# Substitutions in an antibody Fv against a RelE/ParE family toxin

The target is a type II toxin-antitoxin system RelE/ParE family toxin from Phenylobacterium sp.

Target sequence (residues cited without a prefix): MKVIWASSARDDVNSIVLHIAEDNVDAALRMGDRIESAVGRLDSISLRTRRGRVDGTRELVVTGTPYVVVLAITDDVVGVVRVLHGAQAWPPQGS

Starting Fv (heavy chain H: and light chain L:, each numbered sequentially): VH: EVQLVESGGVVVQPGGSLRLSCAASGFAFSESYMSWVRQAPGKGLEWVSLIRWDELVIYYADSVKGRFTISRDNSKNSLYLQMSSLRAEDTALYYCASVIHDPGRYSGLAMDVWGKGTTVTVSS VL: DIQMTQSPSSLSASVGDRVTITCQASQVVDNRVNWYQQKPGKAPKLLIYDASKLHTGVPSRFSGSGSGTDFTFTISSLQPEDIATYYCQQTHKIPLTFGPGTKVDIK

Computed backbone of the complex, before any changes:
């Protein structure tokens, strides 16, 4: 399966690592590596995700971090839609 | 041979836009952090922006945030800087630089390879 | 933002002299300080990274030390080809910042 990062998900990761990098660049770089690696391991054998809060999505907990990756999975593509703090409201208000 | 070659610097009016390019060769560009650094005439070095190989980590200096966009195309071994809303204070020689890439030995952001720079002049 | 200051702003010394340049960060930056040499009309060249590590191909007369906020760059025996401006840079926190530079000349 092919992994594609939506611009929204890239923006989420950038916001996370920038916030950390204001205090400690080394920690920020390590977090970026952990998030990328967790998604990279989804390619063929690790669809061990849970049903997402939004219909048609799945969620992957990034082990050892408070972050959750929101995925939209089709026949051939794993779309990375968002990367959220686990306590963060999702979906956005406006039911 | 490791090499970085910048291009695209010209004279442009205030409020204008410009795209700088940096062509990389001789190293694993698709595995490297890349940076833009500028130097105003007669002044010191100023960091502008940094980008990770997968674009998941992107940082900007406060002076350019919202006006400049860093990007890269790993299939072309190319780094870009899209500049908009240009100001006289953006007049500088713009360098492309690569971060030391030594997996397992170095994890910092020291910049070991630099291009010769391309000059941007913002003048009415 | 972390401000980097350098002292002195310029100096002149004789060939063979020991030259010392200091750099101070406004906040703790651990050991994430780099030193660059820039000769007139040329791109910067990395000399020292992580405060004290000599970059590949750099002559051993160059050295660095320090941690936290106070850093020192030394040329043990100044040579004519060392005429340049020297910059420190911290990379511990965003935004990455350079010092203002120290111009080194030969008497």
């Amino acid at each position: 399966m092919k992994v594609i990062w939506a611009s929204s998900a890239r923006d989420d990761v950038n916001s996370i690592v920038l916030h950390i990098a204001e205090d400690n660049v080394d920690a920020a770089l390590r977090m970026g590596d952990r998030i990328e690696s967790a998604v990279g391991r989804l390619d063929s054998i690790s669809l061990r995700t849970r049903r997402g809060r939004v219909d048609g999505t799945r969620e992957l907990v990034v082990t050892g971090t408070p972050y959750v990756v929101v995925l939209a999975i089709t026949d051939d593509v794993v779309g990375v839609v968002r990367v959220l703090h686990g306590a963060q409201a999702w979906p956005p208000q406006g039911s | 041979e490791v090499q970085l070659v910048e291009s695209g610097g010209v004279v442009v009016q205030p409020g204008g836009s410009l795209r700088l390019s940096c062509a990389a060769s001789g190293f694993a560009f698709s595995e490297s952090y890349m940076s833009w650094v500028r130097q105003a005439p007669g002044k010191g070095l100023e960091w502008v922006s940094l980008i990770r190989w997968d674009e998941l980590v992107i940082y900007y200096a406060d002076s350019v945030k919202g006006r400049f966009t860093i990007s890269r195309d790993n299939s072309k071994n190319s780094l870009y800087l899209q500049m908009s809303s240009l100001r006289a204070e953006d007049t500088a020689l713009y360098y492309c630089a690569s971060v030391i890439h030594d997996p397992g030995r170095y994890s910092g952001l020291a910049m070991d390879v630099w291009g010769k720079g391309t000059t941007v002049t913002v003048s009415s | 933002d972390i401000q980097m200051t350098q002292s002195p702003s310029s100096l002149s010394a004789s060939v063979g002299d020991r030259v010392t340049i200091t750099c101070q960060a406004s906040q703790v930056v651990d050991n994430r300080v780099n030193w660059y040499q820039q000769k007139p009309g040329k791109a910067p060249k990395l000399l020292i990274y992580d405060a004290s590590k000599l970059h590949t191909g750099v002559p051993s007369r160059f050295s660095g030390s320090g941690s936290g906020t106070d850093f020192t760059f030394t040329i043990s025996s100044l040579q004519p080809e060392d005429i340049a401006t020297y910059y420190c840079q911290q990379t511990h926190k965003i935004p990455l910042t350079f010092g203002p530079g120290t111009k080194v000349d030969i008497k």

All structures and binding outcomes here are computed predictions, not laboratory measurements.

## Step 1

With H:Pro103→Arg + L:Ile94→Ala, predicted affinity rises. Neither proline nor arginine holds a steady target contact from this CDR-H3 position. In CDR-L3, alanine keeps the backbone hydrogen bond and packing with Ala21 but loses Val25, which H:Tyr59 picks up.

H:Asp54 no longer crowds the like-charged Glu36, which may help, although hydrogen bonds from H:Ile58 to Asn14 and from H:Tyr59 to the Val17 backbone disappear. The contacts do not clearly explain the gain. Both substitutions enter the template, the best design so far.

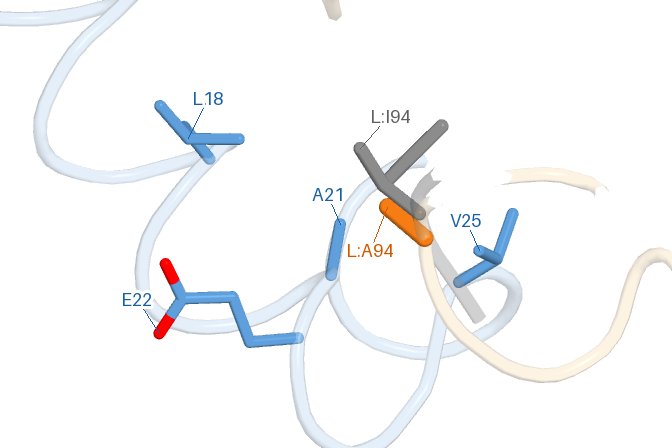
L:Ile94→Ala near Leu18, Ala21, Glu22 and Val25, with the old side chain gray, the new one orange and target residues blue. Here and below, any dashes link polar atoms that lie close in one sampled model; some don't hold up in repeat predictions, and the text doesn't count them.

## Step 2

H:Arg52→Leu + H:Gly108→Asn + H:Leu109→Phe is computed to be strongly unfavorable. The variant has no reliable docked position. In the template, H:Arg52 of CDR-H2 forms a salt bridge with Asp33, while in CDR-H3 H:Gly108 grazes Asp26 and H:Leu109 rests on Leu29. Losing the charge pair or crowding the loop could each be responsible. The template stays.

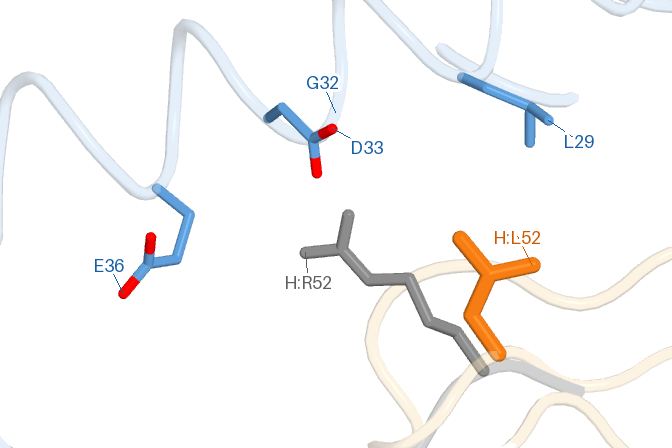
H:Arg52→Leu near Leu29, Gly32, Asp33 and Glu36, with the variant overlaid on the template's pose.

## Step 3

H:Asp54→Asn + H:His101→Tyr leaves predicted affinity about level. In CDR-H2, the neutral asparagine hydrogen-bonds to Glu36, which aspartate only brushed. In CDR-H3, tyrosine lies against Leu29 and Asp33 and hydrogen-bonds to the latter, where histidine had no stable partner. H:Arg52 also gains a salt bridge with Glu36, while H:Tyr59 loses Val25. Why the added contacts bring no gain is unclear, and neither substitution is kept.

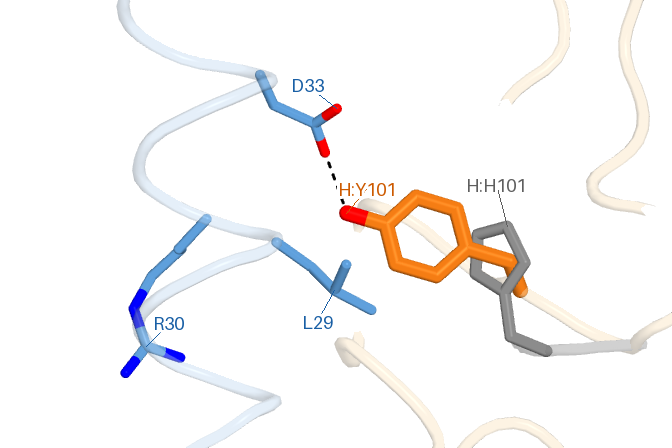
H:His101→Tyr beside Leu29, Arg30 and Asp33.

## Step 4

H:Val57→Ala + H:His101→Tyr + L:Ala94→Ile is predicted to be helpful. Alanine in CDR-H2 gives up packing on Val17 but keeps the backbone hydrogen bond to Asn14. H:Tyr101 again engages Leu29 and Asp33, and the restored L:Ile94 takes Val25 back from H:Tyr59. H:Arg52 adds a salt bridge with Glu36, though H:Asp54 again sits near that acid.

Better coverage of nonpolar Val25 and Leu29, along with the extra charge pair, plausibly contributes, but no substitution can be credited alone. All three go into the template.

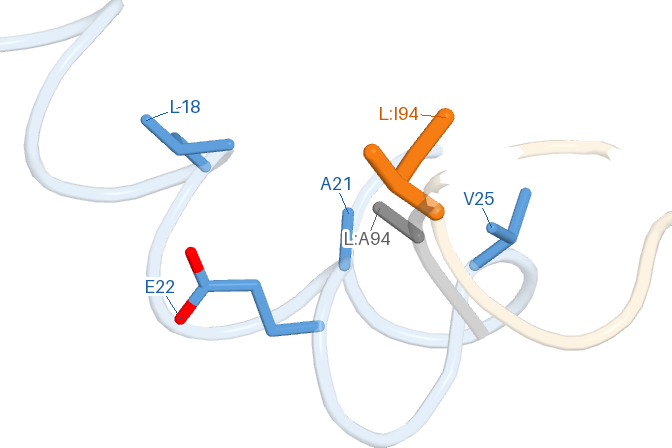
L:Ala94→Ile near Leu18, Ala21, Glu22 and Val25.

## Step 5

Predicted affinity falls sharply with H:Arg52→His + H:Ala57→Tyr. No trustworthy pose emerges, so the cause can only be inferred. Histidine is shorter than arginine and mostly uncharged, a poor replacement in the salt bridges to Asp33 and Glu36. Tyrosine adds a large ring where the backbone meets Asn14. The template is unchanged.

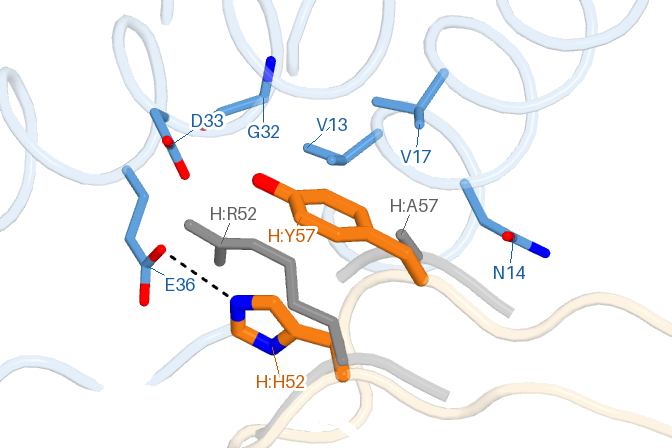
H:Ala57→Tyr and H:Arg52→His with Val13, Asn14, Val17, Gly32, Asp33 and Glu36.

## Step 6

The pair H:Asp54→Ala + H:Ile58→Leu is predicted to be very harmful. Alanine removes the like charge beside Glu36, leucine preserves the backbone hydrogen bond to Asn14, and H:Leu56 gains packing on Glu36. These contacts do not account for the loss. One possibility is that the original residues support the shape of CDR-H2, and both stay in the template.

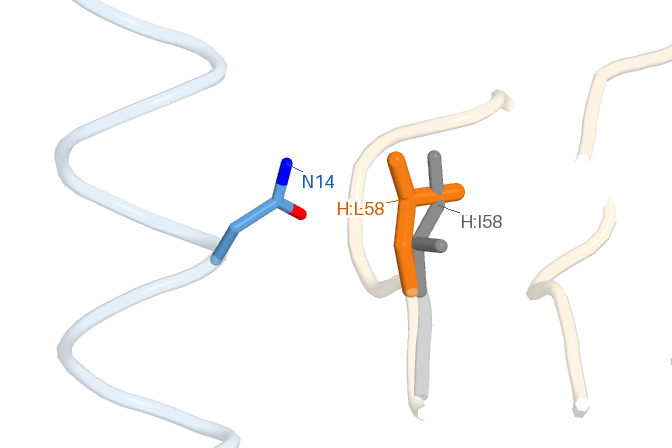
H:Ile58→Leu next to Asn14.

## Step 7

H:Glu31→Lys + H:Tyr33→Phe, both in CDR-H1, is predicted to be harmless but no improvement. Position 31 has no lasting target contact with either charge. Phenylalanine covers Leu29 as tyrosine does, suggesting that the hydroxyl is dispensable. Elsewhere, H:Arg103 gains a salt bridge with Asp33, and H:Leu56 loses its backbone hydrogen bond with Asn14. The template stands.

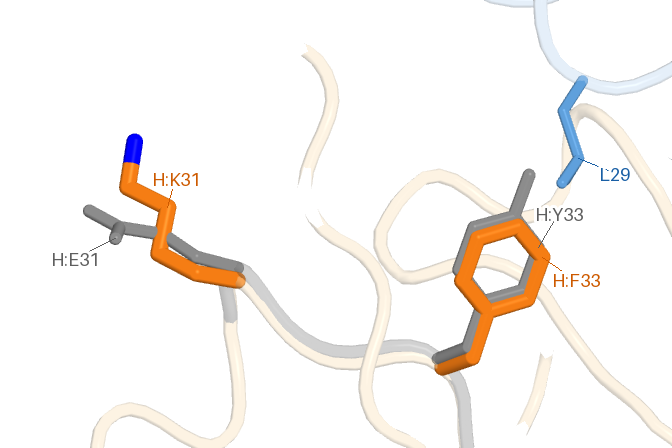
H:Tyr33→Phe and H:Glu31→Lys, with target Leu29.

## Step 8

Predicted affinity barely moves with H:Tyr106→Leu + H:Leu109→Ile. Leucine only skims Arg30, against which the CDR-H3 tyrosine packed. Isoleucine keeps Leu29 but lets go of Val25. Both lost contacts appear expendable, Val25 perhaps because L:Ile94 also covers it. The pair is not adopted.

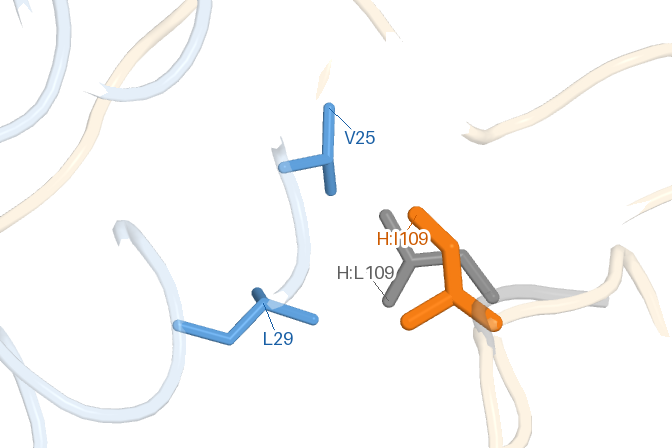
H:Leu109→Ile beside Val25 and Leu29.

## Step 9

H:Leu56→Glu + H:Ile58→Asn + H:Tyr59→Glu brings a steep fall in predicted affinity. The complex cannot be modelled with confidence. In the template, this CDR-H2 stretch binds Asn14 through its backbone, H:Leu56 nestles against Trp5, Arg10 and Val13, and H:Tyr59 covers Val17, Leu18 and Ala21. Burying carboxylates on these largely nonpolar surfaces would probably cost hydration and packing alike. The variant is dropped.

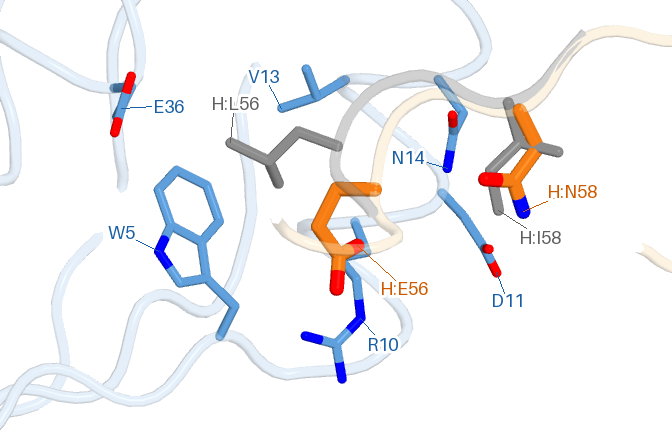
H:Leu56→Glu and H:Ile58→Asn, overlaid on the template's pose, near Trp5, Arg10, Asp11, Val13, Asn14 and Glu36.

## Step 10

H:Tyr33→Phe + H:Asp54→Asn + H:Ser107→Thr is computed to be roughly neutral. Phenylalanine again holds Leu29, and asparagine replaces the like-charge approach to Glu36 with a hydrogen bond. Threonine in CDR-H3 loses serine's faint touch on Leu29. H:Arg52 packing on Glu36 and the H:Leu56 backbone bond with Asn14 also go. As in step 3, a variant with H:Asn54 shows no net benefit, and the template is retained.

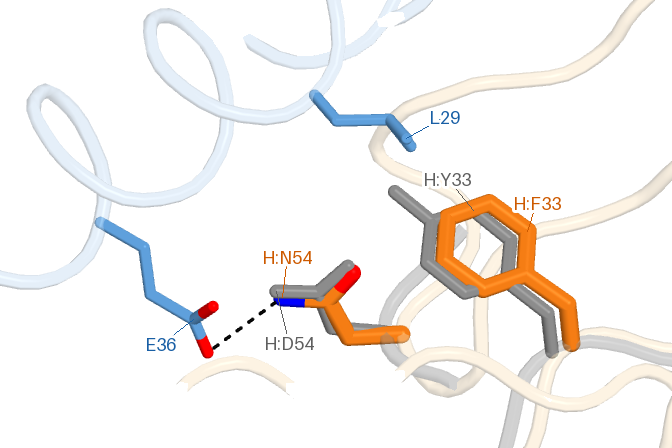
H:Asp54→Asn and H:Tyr33→Phe, with Leu29 and Glu36.

## Step 11

Predicted affinity falls with H:Leu109→Val + L:Lys93→Ser. The shorter valine loses Val25 and scarcely reaches Leu29, which isoleucine still held in step 8. In CDR-L3, serine hydrogen-bonds to the Asp23 backbone but gives up lysine's packing along acidic Glu22 and Asp23. H:Leu56 also slips from Val13 and Asn14 toward Glu36. Reduced packing may outweigh the new bonds, which include an H:Arg103 salt bridge with Asp33. Neither substitution carries forward.

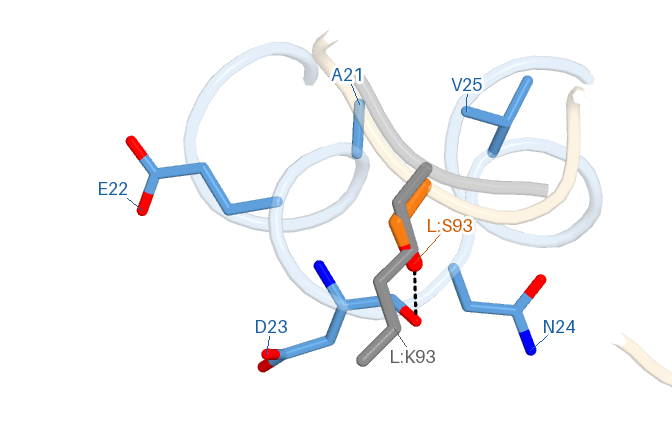
L:Lys93→Ser near Ala21, Glu22, Asp23, Asn24 and Val25.

## Step 12

The combination H:Arg103→Pro + L:Arg32→Pro is computed to be highly unfavorable. Its placement on the target is uncertain. In the current template, H:Arg103 lies against Asp33 and pairs with Glu36, while L:Arg32 in CDR-L1 pairs with Asp26. Prolines remove both charges and constrain the backbone. The starting design docks with H:Pro103, which casts suspicion on L:Pro32 without isolating it. Both arginines stay.

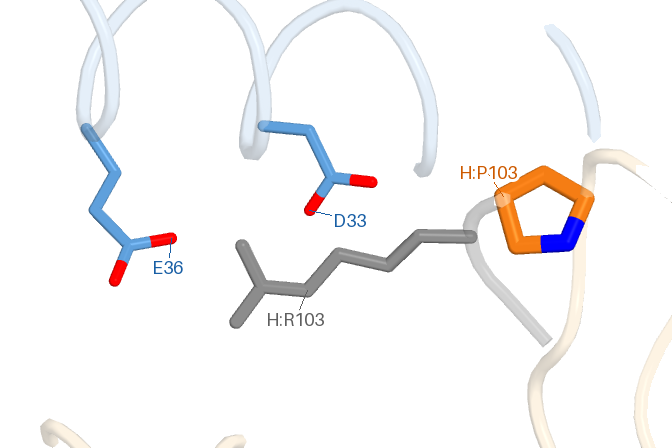
H:Arg103→Pro near Asp33 and Glu36, with the variant placed on the template's pose.

## Step 13

With H:Tyr101→Asn + H:Tyr106→Leu + H:Gly108→Leu, predicted affinity falls a long way. Asparagine keeps none of tyrosine's contacts with Leu29 and Asp33. H:Leu106 leaves Arg30, and H:Leu108 finds no steady partner. H:Arg52 also loses Glu36, and H:Arg103 its packing on Asp33. Since H:Leu106 is tolerated in step 8, the missing ring at 101 or the bulk at 108 is the likelier cause. The template holds.

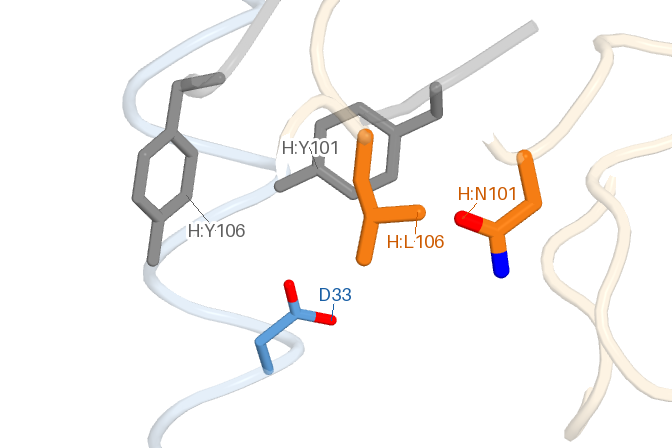
H:Tyr106→Leu and H:Tyr101→Asn with Asp33, the template overlaid on the variant's pose.

## Step 14

H:Ala57→His + L:Thr91→Val is predicted to be harmful. Histidine reaches Val17 and Leu29, but the backbone hydrogen bonds from positions 57 and 58 to Asn14 vanish, and that of H:Leu56 rearranges. In CDR-L3, valine only brushes Val25, as threonine does. The ring may push CDR-H2 away from Asn14, a reading also consistent with step 5. The variant is set aside.

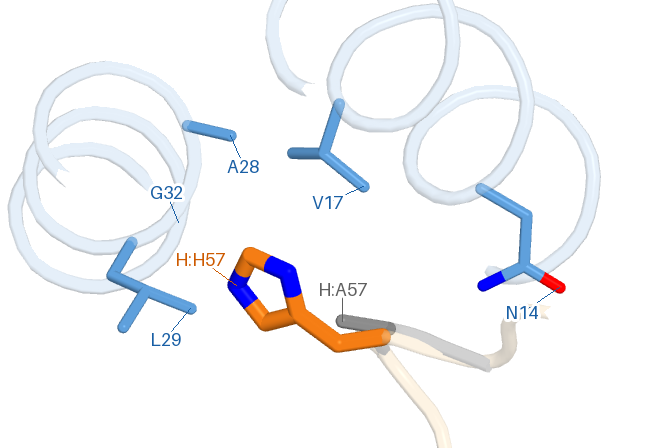
H:Ala57→His among Asn14, Val17, Ala28, Leu29 and Gly32.

## Step 15

For H:Arg52→His + H:Tyr59→Met + H:Tyr101→Leu, predicted affinity falls. Histidine forms neither of arginine's salt bridges. Methionine keeps Leu18 but not Val17 or Ala21, and leucine loses Leu29 and Asp33. H:Arg103 also disengages from Asp33 and Glu36, leaving the acidic patch poorly matched, which probably contributes. H:His52 still permits docking here, so it may not explain step 5 alone. The template is kept.

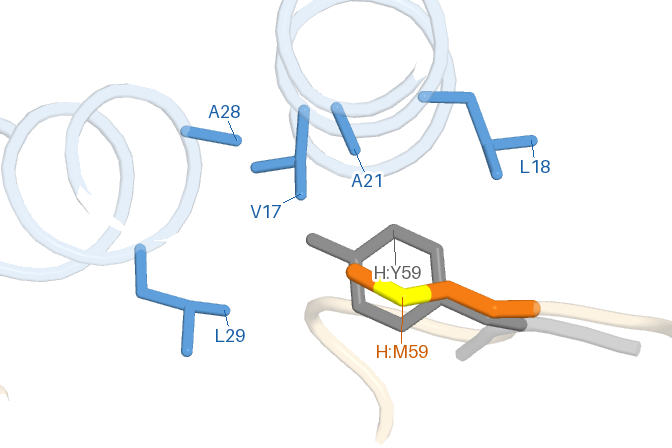
H:Tyr59→Met near Val17, Leu18, Ala21, Ala28 and Leu29.

## The resulting design

The best design is the step 4 template, which differs from the start by H:Val57→Ala + H:His101→Tyr + H:Pro103→Arg. Its predicted binding is far better than the start's, and its interface is modelled confidently.

Final sequences: VH: EVQLVESGGVVVQPGGSLRLSCAASGFAFSESYMSWVRQAPGKGLEWVSLIRWDELAIYYADSVKGRFTISRDNSKNSLYLQMSSLRAEDTALYYCASVIYDRGRYSGLAMDVWGKGTTVTVSS VL: DIQMTQSPSSLSASVGDRVTITCQASQVVDNRVNWYQQKPGKAPKLLIYDASKLHTGVPSRFSGSGSGTDFTFTISSLQPEDIATYYCQQTHKIPLTFGPGTKVDIK

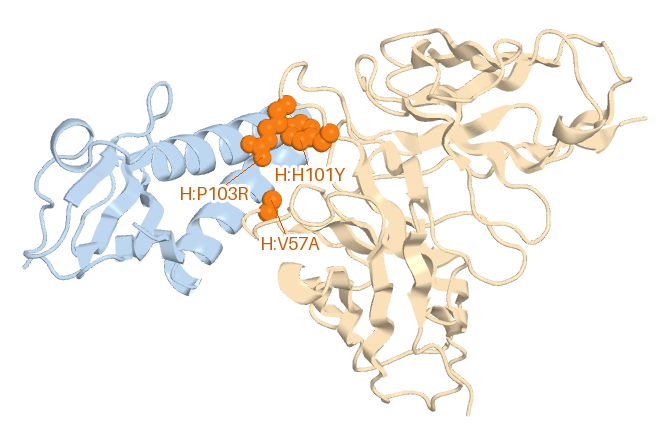
The whole final complex, with the target pale blue, the binder pale orange and side chains that differ from the start as orange spheres.

## What the target wants

The predictions favor positive side chains facing the target's helical acids: H:Arg52 and H:Arg103 at Asp33 and Glu36, L:Arg32 at Asp26, and L:Lys93 beside Glu22 and Asp23.

They also favor nonpolar or aromatic cover: H:Leu56 on Trp5 and Val13, H:Tyr59 on Val17, Leu18 and Ala21, and L:Ile94 on Ala21 and Val25. Leu29 is served by H:Tyr101, a ring at H:33, and leucine or isoleucine at H:109. Backbone hydrogen bonds tie CDR-H2 to Asn14, apparently best with a small residue at H:57, and CDR-L3 to Ala21 and Val25.

Variants predicted to bind worse remove those positive charges, put acids on the nonpolar patches, shrink H:109 to valine, enlarge H:57 or H:108, or combine H:Ala54 with H:Leu58. Every substitution is tested alongside others, so these preferences for individual positions remain inferences.